# Side-chain swaps in a minibinder against a Maribacter ankyrin repeat protein

The target is an ankyrin repeat domain-containing protein from Maribacter.

Target sequence: MKIKKIDVNGYADYEHSRSILISVISDCNSEFKGSENHVKLVKYIIGKGVDINVKTKDGYNALEIALSFHSMSNIALILITTGRVEINSTEKHGNNPIFTAIREYGLTWREEQKEVNQLRFEIIEELLNRGADLDKINNHGISARKWLERLSENDKLHSLIKEFDKK

Starting binder sequence: MIIQITVTVNGKTYTFTFDIPEPDERAAIRKALILAMLEIIKEMKEEGDDEEDIIEALDKLYNKLKSVQ

Predicted structure:
């Protein structure tokens, strides 16, 4: 078995552009996802001025990836609050971030998920305040507003959307 | 693939060894460098190192990560 030894104190003679932010978010071991140290690393990478909106070939940027994992709800909120993320980009299924956020919020109904549910509510609130399009139809003919109808009629998200629509 | 990452900061040498189940060498090295960034944050915080030394370690790992293609 051959060990590859990498000494990072050596001279670096080449730089190739690739989305390091996506790699940090998507390629980290499950034990680190959303941890305090993962958050610190994500903030460090963002502070390097990387292009926060680079997409995979399937149209997923860092925000869409973070939205897809409940353990990375904190990272999704960090990305949104930078003010640099594309709020209405779409991935290969035609879903925009607000659609994904509402769908994933709807999966946090259990009592043990209370903290994630609250973070997901805040994510939706931030997306709305930043111009998220509730009415964009995905490739299956479904909008985030339509998906909202699948939640319990007593869900607090209905009140949030109703108040947002008054503006 | 077994990858060993070594970084020296403030006279201290940190060495991390990862078994990366990734057959592509470049991809495995990139994953190992990302894991090393997470581990160095954890280890230096546990040792009480100041923030400037942690950032220096991250800068070295990040610069190497940018160079891997």
């Amino acid at each position: 078995m051959k060990i590859k030894k990498i000494d990072v104190n050596g001279y670096a003679d080449y730089e190739h552009s690739r989305s390091i932010l996506i790699s940090v978010i998507s390629d980290c071991n499950s034990e680190f996802k959303g941890s305090e140290n993962h958050v610190k690393l994500v903030k460090y990478i963002i502070g390097k001025g990387v292009d926060i909106n680079v997409k995979t070939k399937d149209g997923y940027n860092a925000l869409e990836i973070a939205l897809s994992f409940h353990s990375m709800s904190n990272i999704a909120l960090i990305l949104i609050t930078t003010g640099r993320v594309e709020i209405n980009s779409t991935e290969k299924h035609g879903n925009n971030p607000i659609f994904t956020a509402i769908r994933e919020y709807g999966l946090t109904w259990r009592e043990e998920q209370k903290e994630v549910n609250q973070l997901r509510f805040e994510i939706i609130e931030e997306l709305l305040n930043r111009g998220a399009d509730l009415d964009k139809i995905n490739n299956h003919g479904i909008s985030a507003r339509k998906w909202l109808e699948r939640l319990s009629e007593n869900d607090k998200l209905h009140s949030l959307i109703k108040e947002f629509d008054k503006k | 693939m077994i990858i060993q990452i070594t970084v020296t900061v403030n006279g201290k040498t940190y060495t991390f060894t990862f078994d990366i189940p990734e057959p592509d060498e470049r991809a495995a090295i990139r994953k190992a460098l990302i894991l090393a960034m997470l581990e160095i944050i954890k280890e230096m915080k546990e040792e009480g190192d100041d923030e400037e030394d942690i950032i220096e370690a991250l800068d070295k790992l990040y610069n190497k990560l940018k160079s891997v293609q």

Nothing here is measured in a lab: every structure and every effect is a computed prediction.

## I29→D

Compared with the starting design, our first baseline, does I29→D improve binding?

Prediction: No, binding is expected to decline. In the binder's first helix, I29 rests against target I6. Aspartate keeps that contact and adds a salt bridge to target K4, but this probably fails to repay the cost of putting a charge beside a hydrophobic side chain.

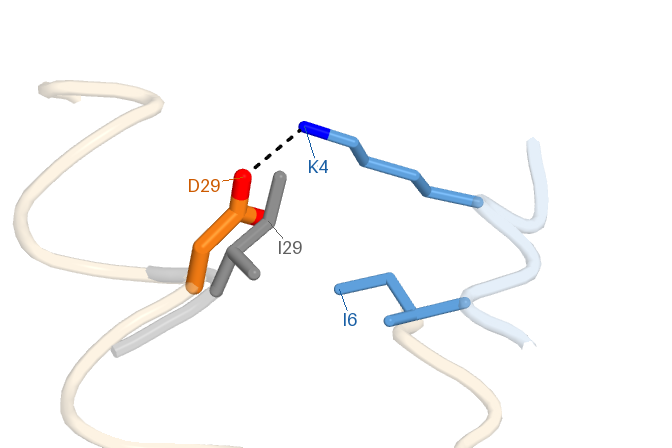
I29→D beside target K4 and I6, with the old side chain gray, the new one orange and target residues blue. Dashes in these pictures mark polar contacts in a single prediction; some don't hold up in repeat predictions, and the text doesn't count them.

## L38→I

Does L38→I weaken the interaction?

Prediction: Yes, the modelled interaction weakens. From the first helix, leucine reaches target F32, H38 and L41. Isoleucine touches target C28 and F32 but loses H38 and L41, and the salt bridge from binder K45 to target E36 disappears. Both side chains are hydrophobic and equal in size, so shape seems to matter here.

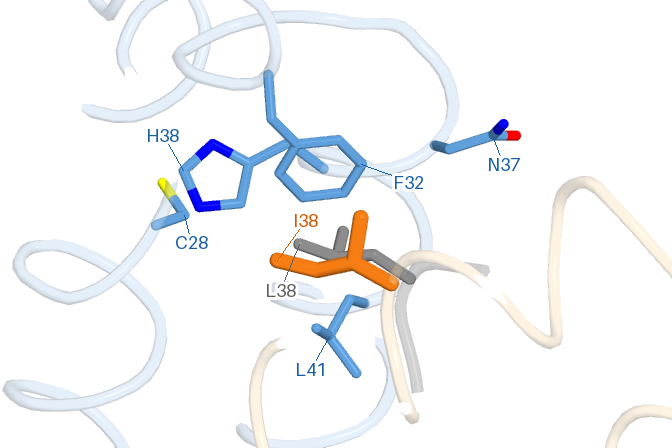
L38→I among target C28, F32, N37, H38 and L41.

## E51→I

Is E51→I a gain or a loss for binding?

Prediction: Seemingly a wash, so the baseline stands. In the second helix, E51 forms a salt bridge with target K40. Isoleucine instead lies against target N37 and K40, with the binder in a different pose. The new packing may offset the lost charge pair.

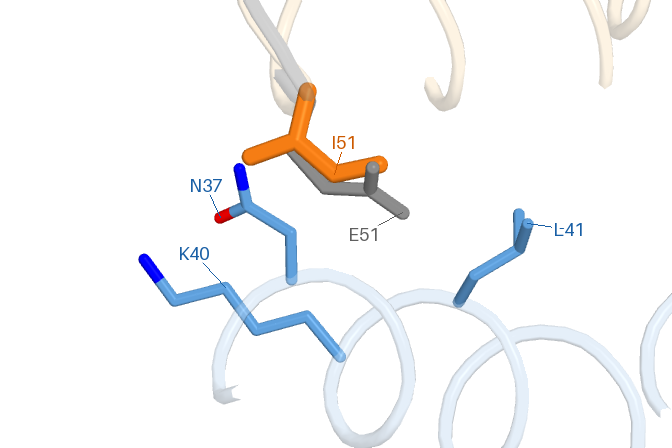
E51→I near target N37, K40 and L41, with the old binder overlaid on the new pose.

## L35→E

Does the L35→E variant still hold the target as well as before?

Prediction: No, it is expected to hold less well. This first-helix leucine leans on target N29. Glutamate keeps the contact and adds hydrogen bonds to that residue's backbone and side chain, which may not compensate for drawing a charged group partly out of water.

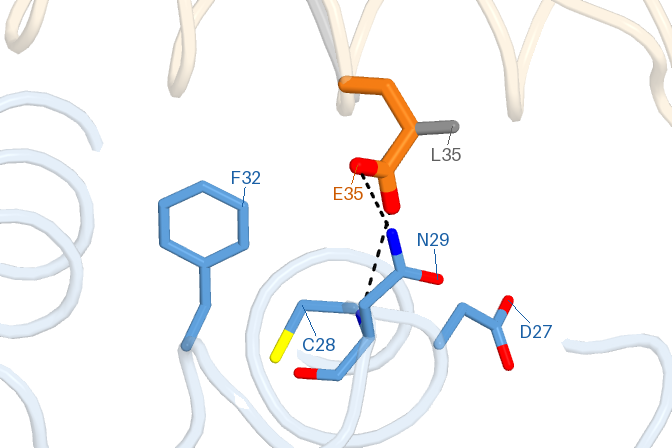
L35→E near target D27, C28, N29 and F32, with the old binder overlaid on the new pose.

## D49→A

Could D49→A give the binder a tighter hold?

Prediction: Yes, the computed hold is tighter, and this variant becomes the baseline. Neither residue at this binder loop position makes steady contact with the target, so the contacts do not explain the gain.

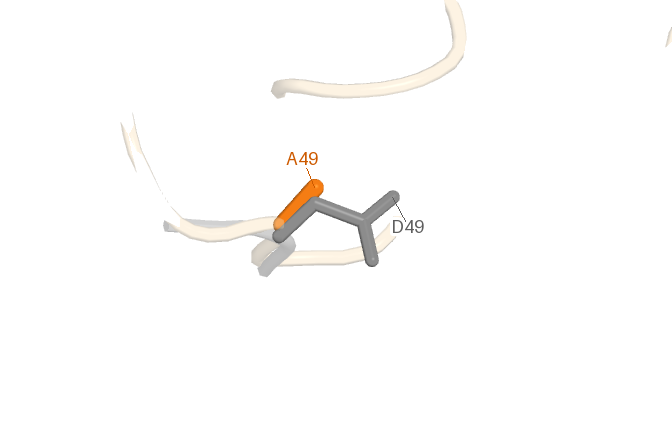
D49→A, with no target residue close enough to draw.

## P23→D

Against the new baseline, does P23→D improve binding?

Prediction: No, predicted binding is on a par, and proline stays. Like the proline it replaces, aspartate in this binder loop finds no lasting partner on the target.

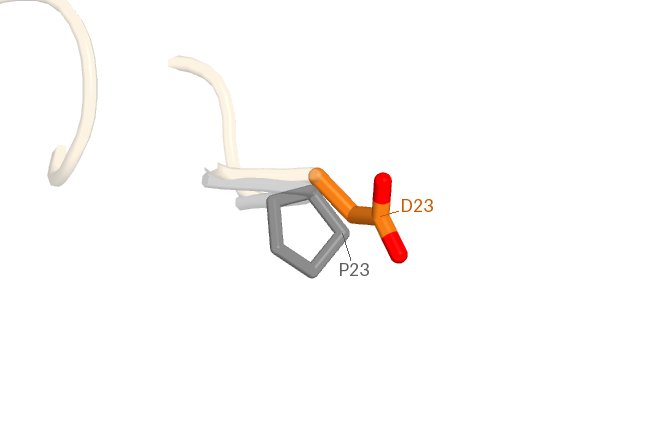
P23→D, with no target residue nearby.

## E51→Q

Does E51→Q weaken the interaction?

Prediction: Yes, it is expected to weaken. Glutamine has much the same shape as glutamate but no charge, so the salt bridge to target K40 becomes a hydrogen bond. Together with the isoleucine variant, this suggests that losing the charge is costly unless packing makes up for it.

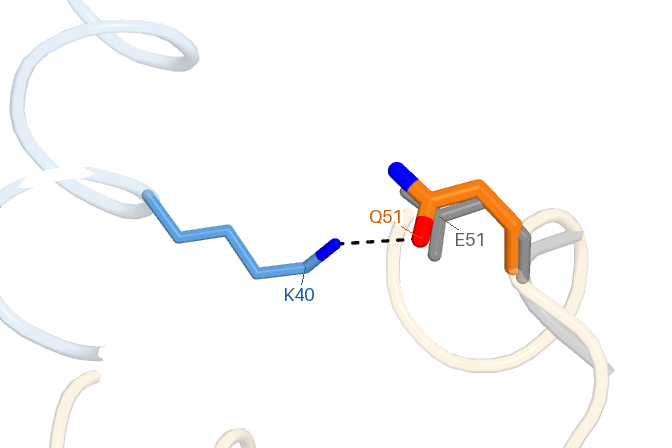
E51→Q beside target K40.

## I41→V

Is I41→V a gain or a loss?

Prediction: Seemingly a large loss. In the first helix, I41 fits against target N37, K40 and L41. Valine, one carbon smaller, keeps N37 and K40 but no longer reaches target L41, probably leaving a gap in the hydrophobic packing.

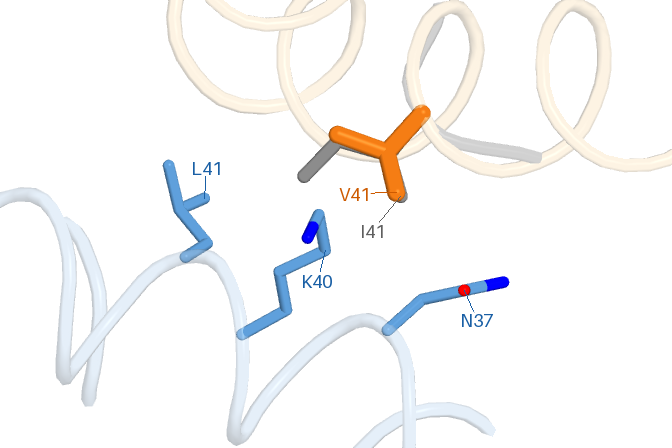
I41→V against target N37, K40 and L41.

## Y62→W

Does the Y62→W variant hold on as well as the baseline?

Prediction: No, its modelled hold is weaker. From the second helix, Y62 nestles among target I20, Y44, I45 and K48. Tryptophan retains these and adds target V50, so lost contacts here do not explain the result. The larger ring may simply fit less comfortably.

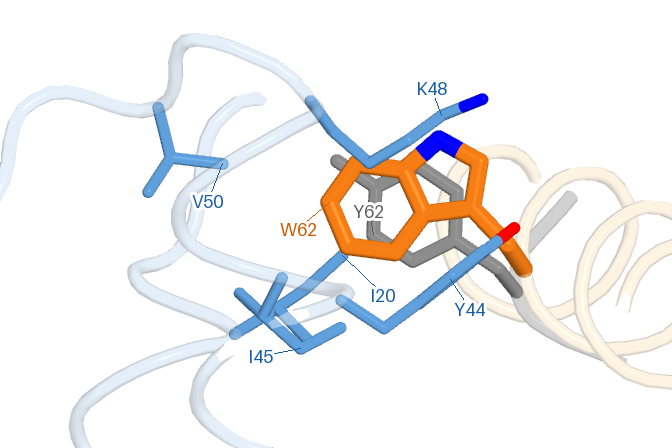
Y62→W among target I20, Y44, I45, K48 and V50.

## K31→R

Could K31→R tighten the hold?

Prediction: No, the computed hold stays similar, and lysine remains. This first-helix residue only grazes target D27 and N29. Arginine forms hydrogen bonds to N29 and the backbone of D27, but these may be worth little more than the bonds to water they replace.

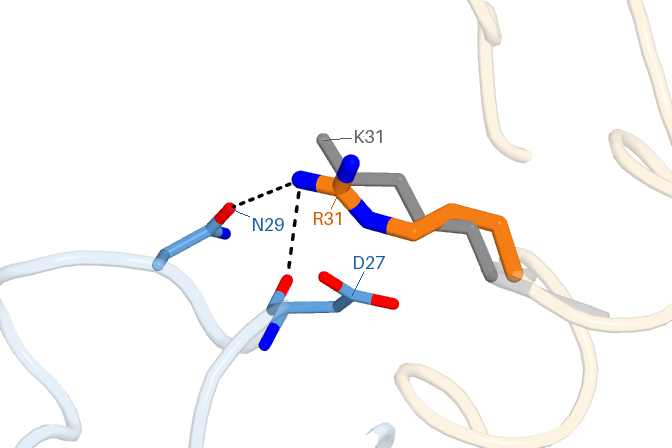
K31→R beside target D27 and N29.

## E43→Q and Q69→F

Do E43→Q and Q69→F together improve on the baseline?

Prediction: Yes, predicted binding improves, and both swaps are carried forward. Position 43, in the first helix, has no steady target contact before or after. At the binder's tail, Q69 touches target H16, whereas phenylalanine lies across target S19, I20 and S23. The pose shifts, bringing binder K42 onto target F32, while binder I2 loses its packing with target M1 and I3 and its backbone hydrogen bond to target K4. Hydrophobic packing at the tail is a plausible contributor, but neither swap is tested alone.

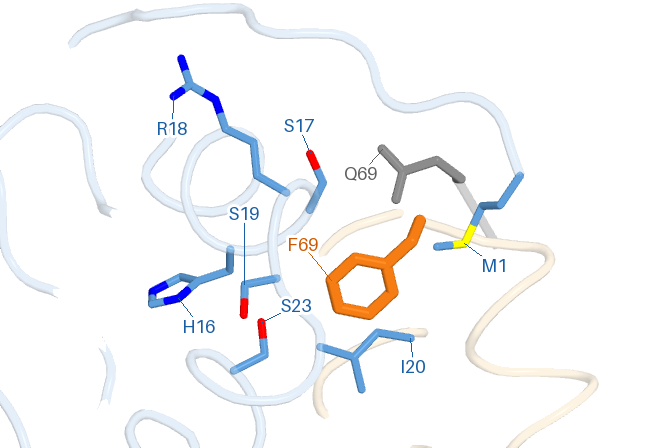
Q69→F near target H16, S19, I20 and S23, with the old binder overlaid on the new pose.

## I3→V

Does I3→V weaken the interaction?

Prediction: No, the modelled interaction is essentially unaffected, and the baseline stands. Neither side chain in the binder's first strand steadily engages the target. The pose shifts and binder I55 meets target Y44, without evident benefit.

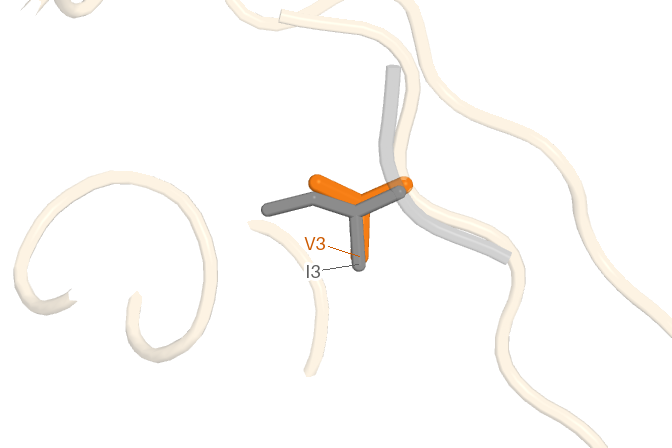
I3→V, with no target residue within drawing range.

## I34→L and L38→M

Is the variant with I34→L and L38→M a gain or a loss?

Prediction: Seemingly a large loss. In the first helix, position 34 keeps target S23 but loses V24. Position 38, which in this baseline touches target C28, F32, H38 and L41, keeps only C28 and F32. The pose shifts, and binder L35 leaves target N29. Losing target H38 and L41 echoes L38→I, though the damage cannot be assigned to either swap alone.

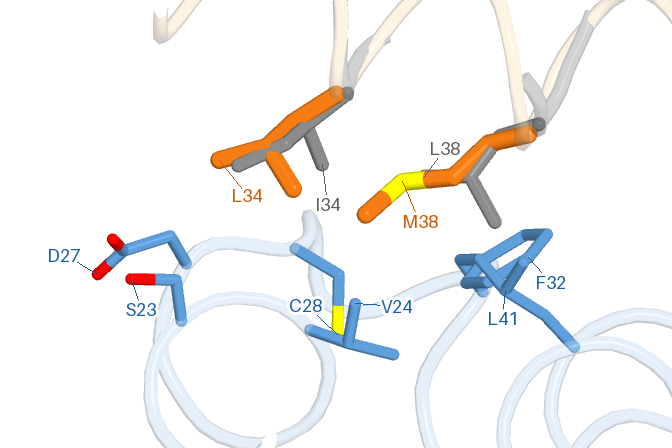
I34→L and L38→M near target S23, V24, C28, F32 and L41, with the old binder overlaid on the new pose.

## F69→I

Does the F69→I variant still hold on as well?

Prediction: Yes, it is expected to hold about as well, and phenylalanine stays. Isoleucine keeps target I20 but loses S19 and S23. As the pose shifts, binder I2 regains target M1, I3 and K4, while binder K42 leaves target F32. These changes may balance out, and an aromatic ring appears dispensable at the tail.

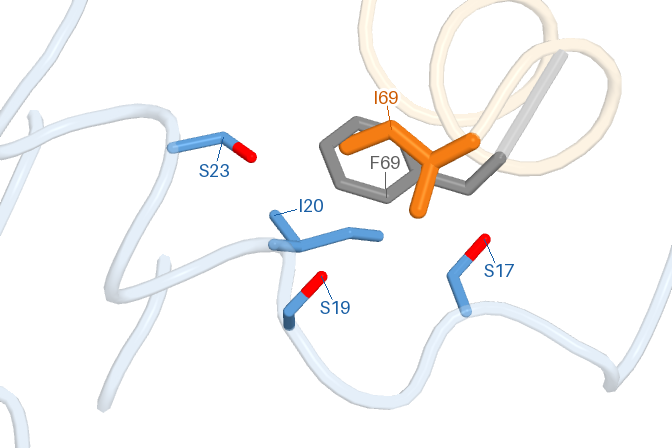
F69→I near target S17, S19, I20 and S23, with the old binder overlaid on the new pose.

## K60→Y

Could K60→Y give a tighter hold?

Prediction: Yes, the computed hold tightens, making this variant the baseline. Neither residue at this second-helix position touches the target consistently. The pose shifts, however, so that binder I55 meets target Y44 and binder F69 reaches target R18. The benefit may therefore be indirect.

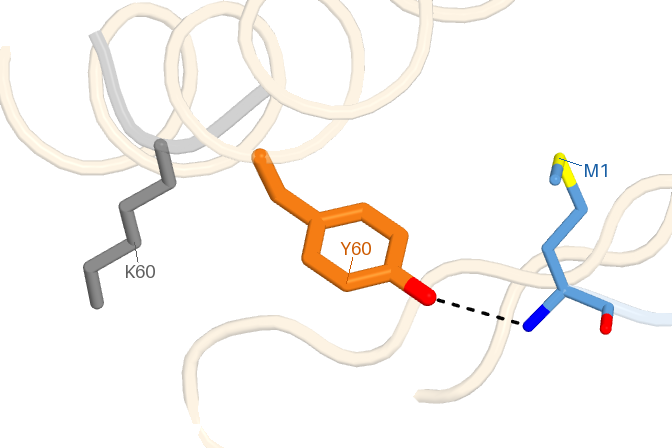
K60→Y with target M1.

## R26→V

Compared with this baseline, does R26→V improve binding?

Prediction: No, predicted binding is on a par, and arginine stays. Early in the first helix, R26 rests on target Y11. Valine gives up that contact and the pose shifts, suggesting that the interface depends little on it.

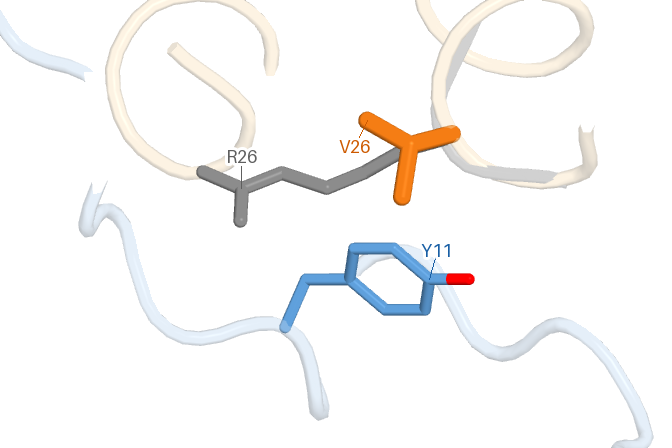
R26→V near target Y11, with the old binder overlaid on the new pose.

## L58→A

Does L58→A weaken the interaction?

Prediction: Yes, the modelled interaction weakens greatly. In the second helix, both leucine and alanine touch target Y44 and hydrogen-bond to it through their backbone, but the variant loses the contact between binder I55 and that tyrosine. Leucine's bulk probably fills space around the ring and supports neighbouring packing in a way a methyl group cannot.

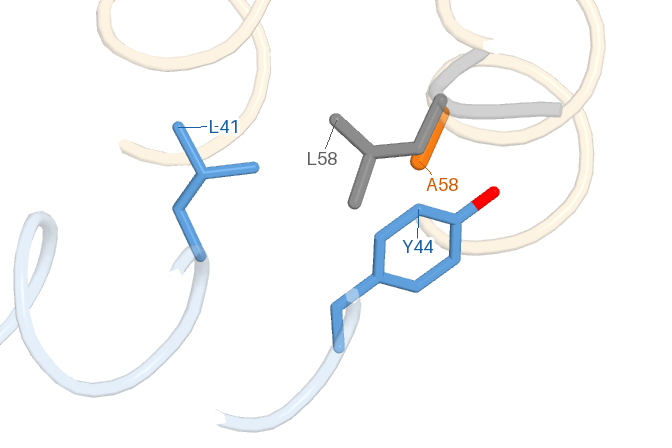
L58→A beside target L41 and Y44.

## I2→S

Is I2→S a gain or a loss?

Prediction: Seemingly neither, so the baseline stands. In this baseline, I2 in the binder's first strand has no steady target contact, and serine adds none.

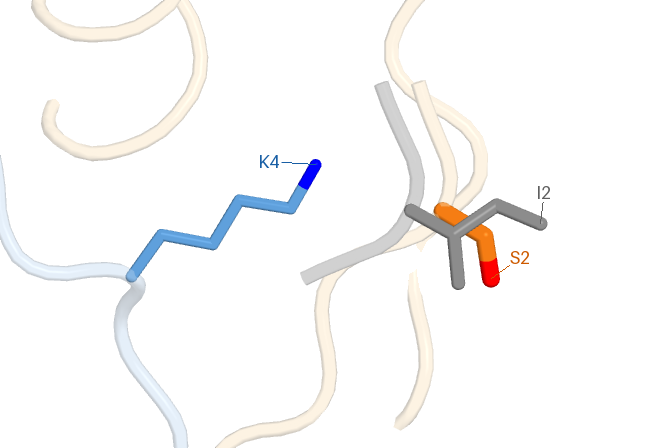
I2→S near target K4.

## The resulting design

The best design carries E43→Q, D49→A, K60→Y and Q69→F. It is predicted to bind far better than the start, with a confidently modelled interface.

Final binder sequence: MIIQITVTVNGKTYTFTFDIPEPDERAAIRKALILAMLEIIKQMKEEGADEEDIIEALDYLYNKLKSVF

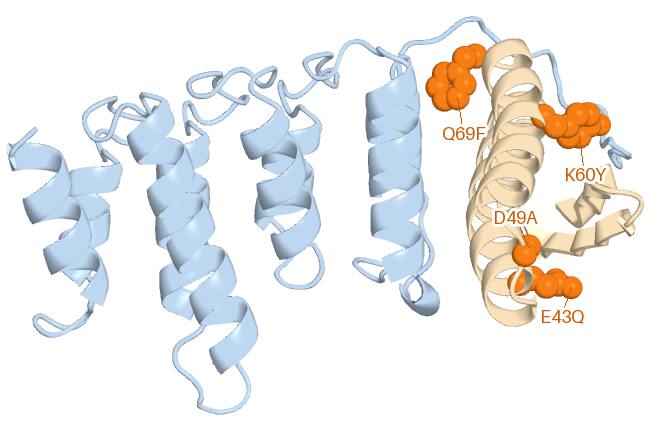
The whole final complex, with the target pale blue, the binder pale orange and side chains that differ from the start as orange spheres.

## What this target wants from a binder

The predictions favor closely fitted hydrophobic side chains on both binder helices. The first helix does best with leucine at 38, reaching target F32, H38 and L41, and isoleucine at 41, also reaching target L41. Isoleucine at 34, against target V24, is worth keeping, though it is changed only in a pair. On the second helix, leucine at 58 and tyrosine at 62 are favored around target Y44.

Around this core, the predictions favor hydrophobic residues over acidic ones at binder 29 and 35. Opposite target K40, binder 51 can be glutamate or isoleucine, while glutamine fares worse. Binder 69 accepts phenylalanine or isoleucine against target I20. Alanine at binder 49 and tyrosine at 60 help without steady target contact.

The predictions argue against shrinking, reshaping or enlarging the core side chains, even by swaps that look conservative, and against trading a hydrophobic residue for an acidic one just to gain a hydrogen bond or salt bridge.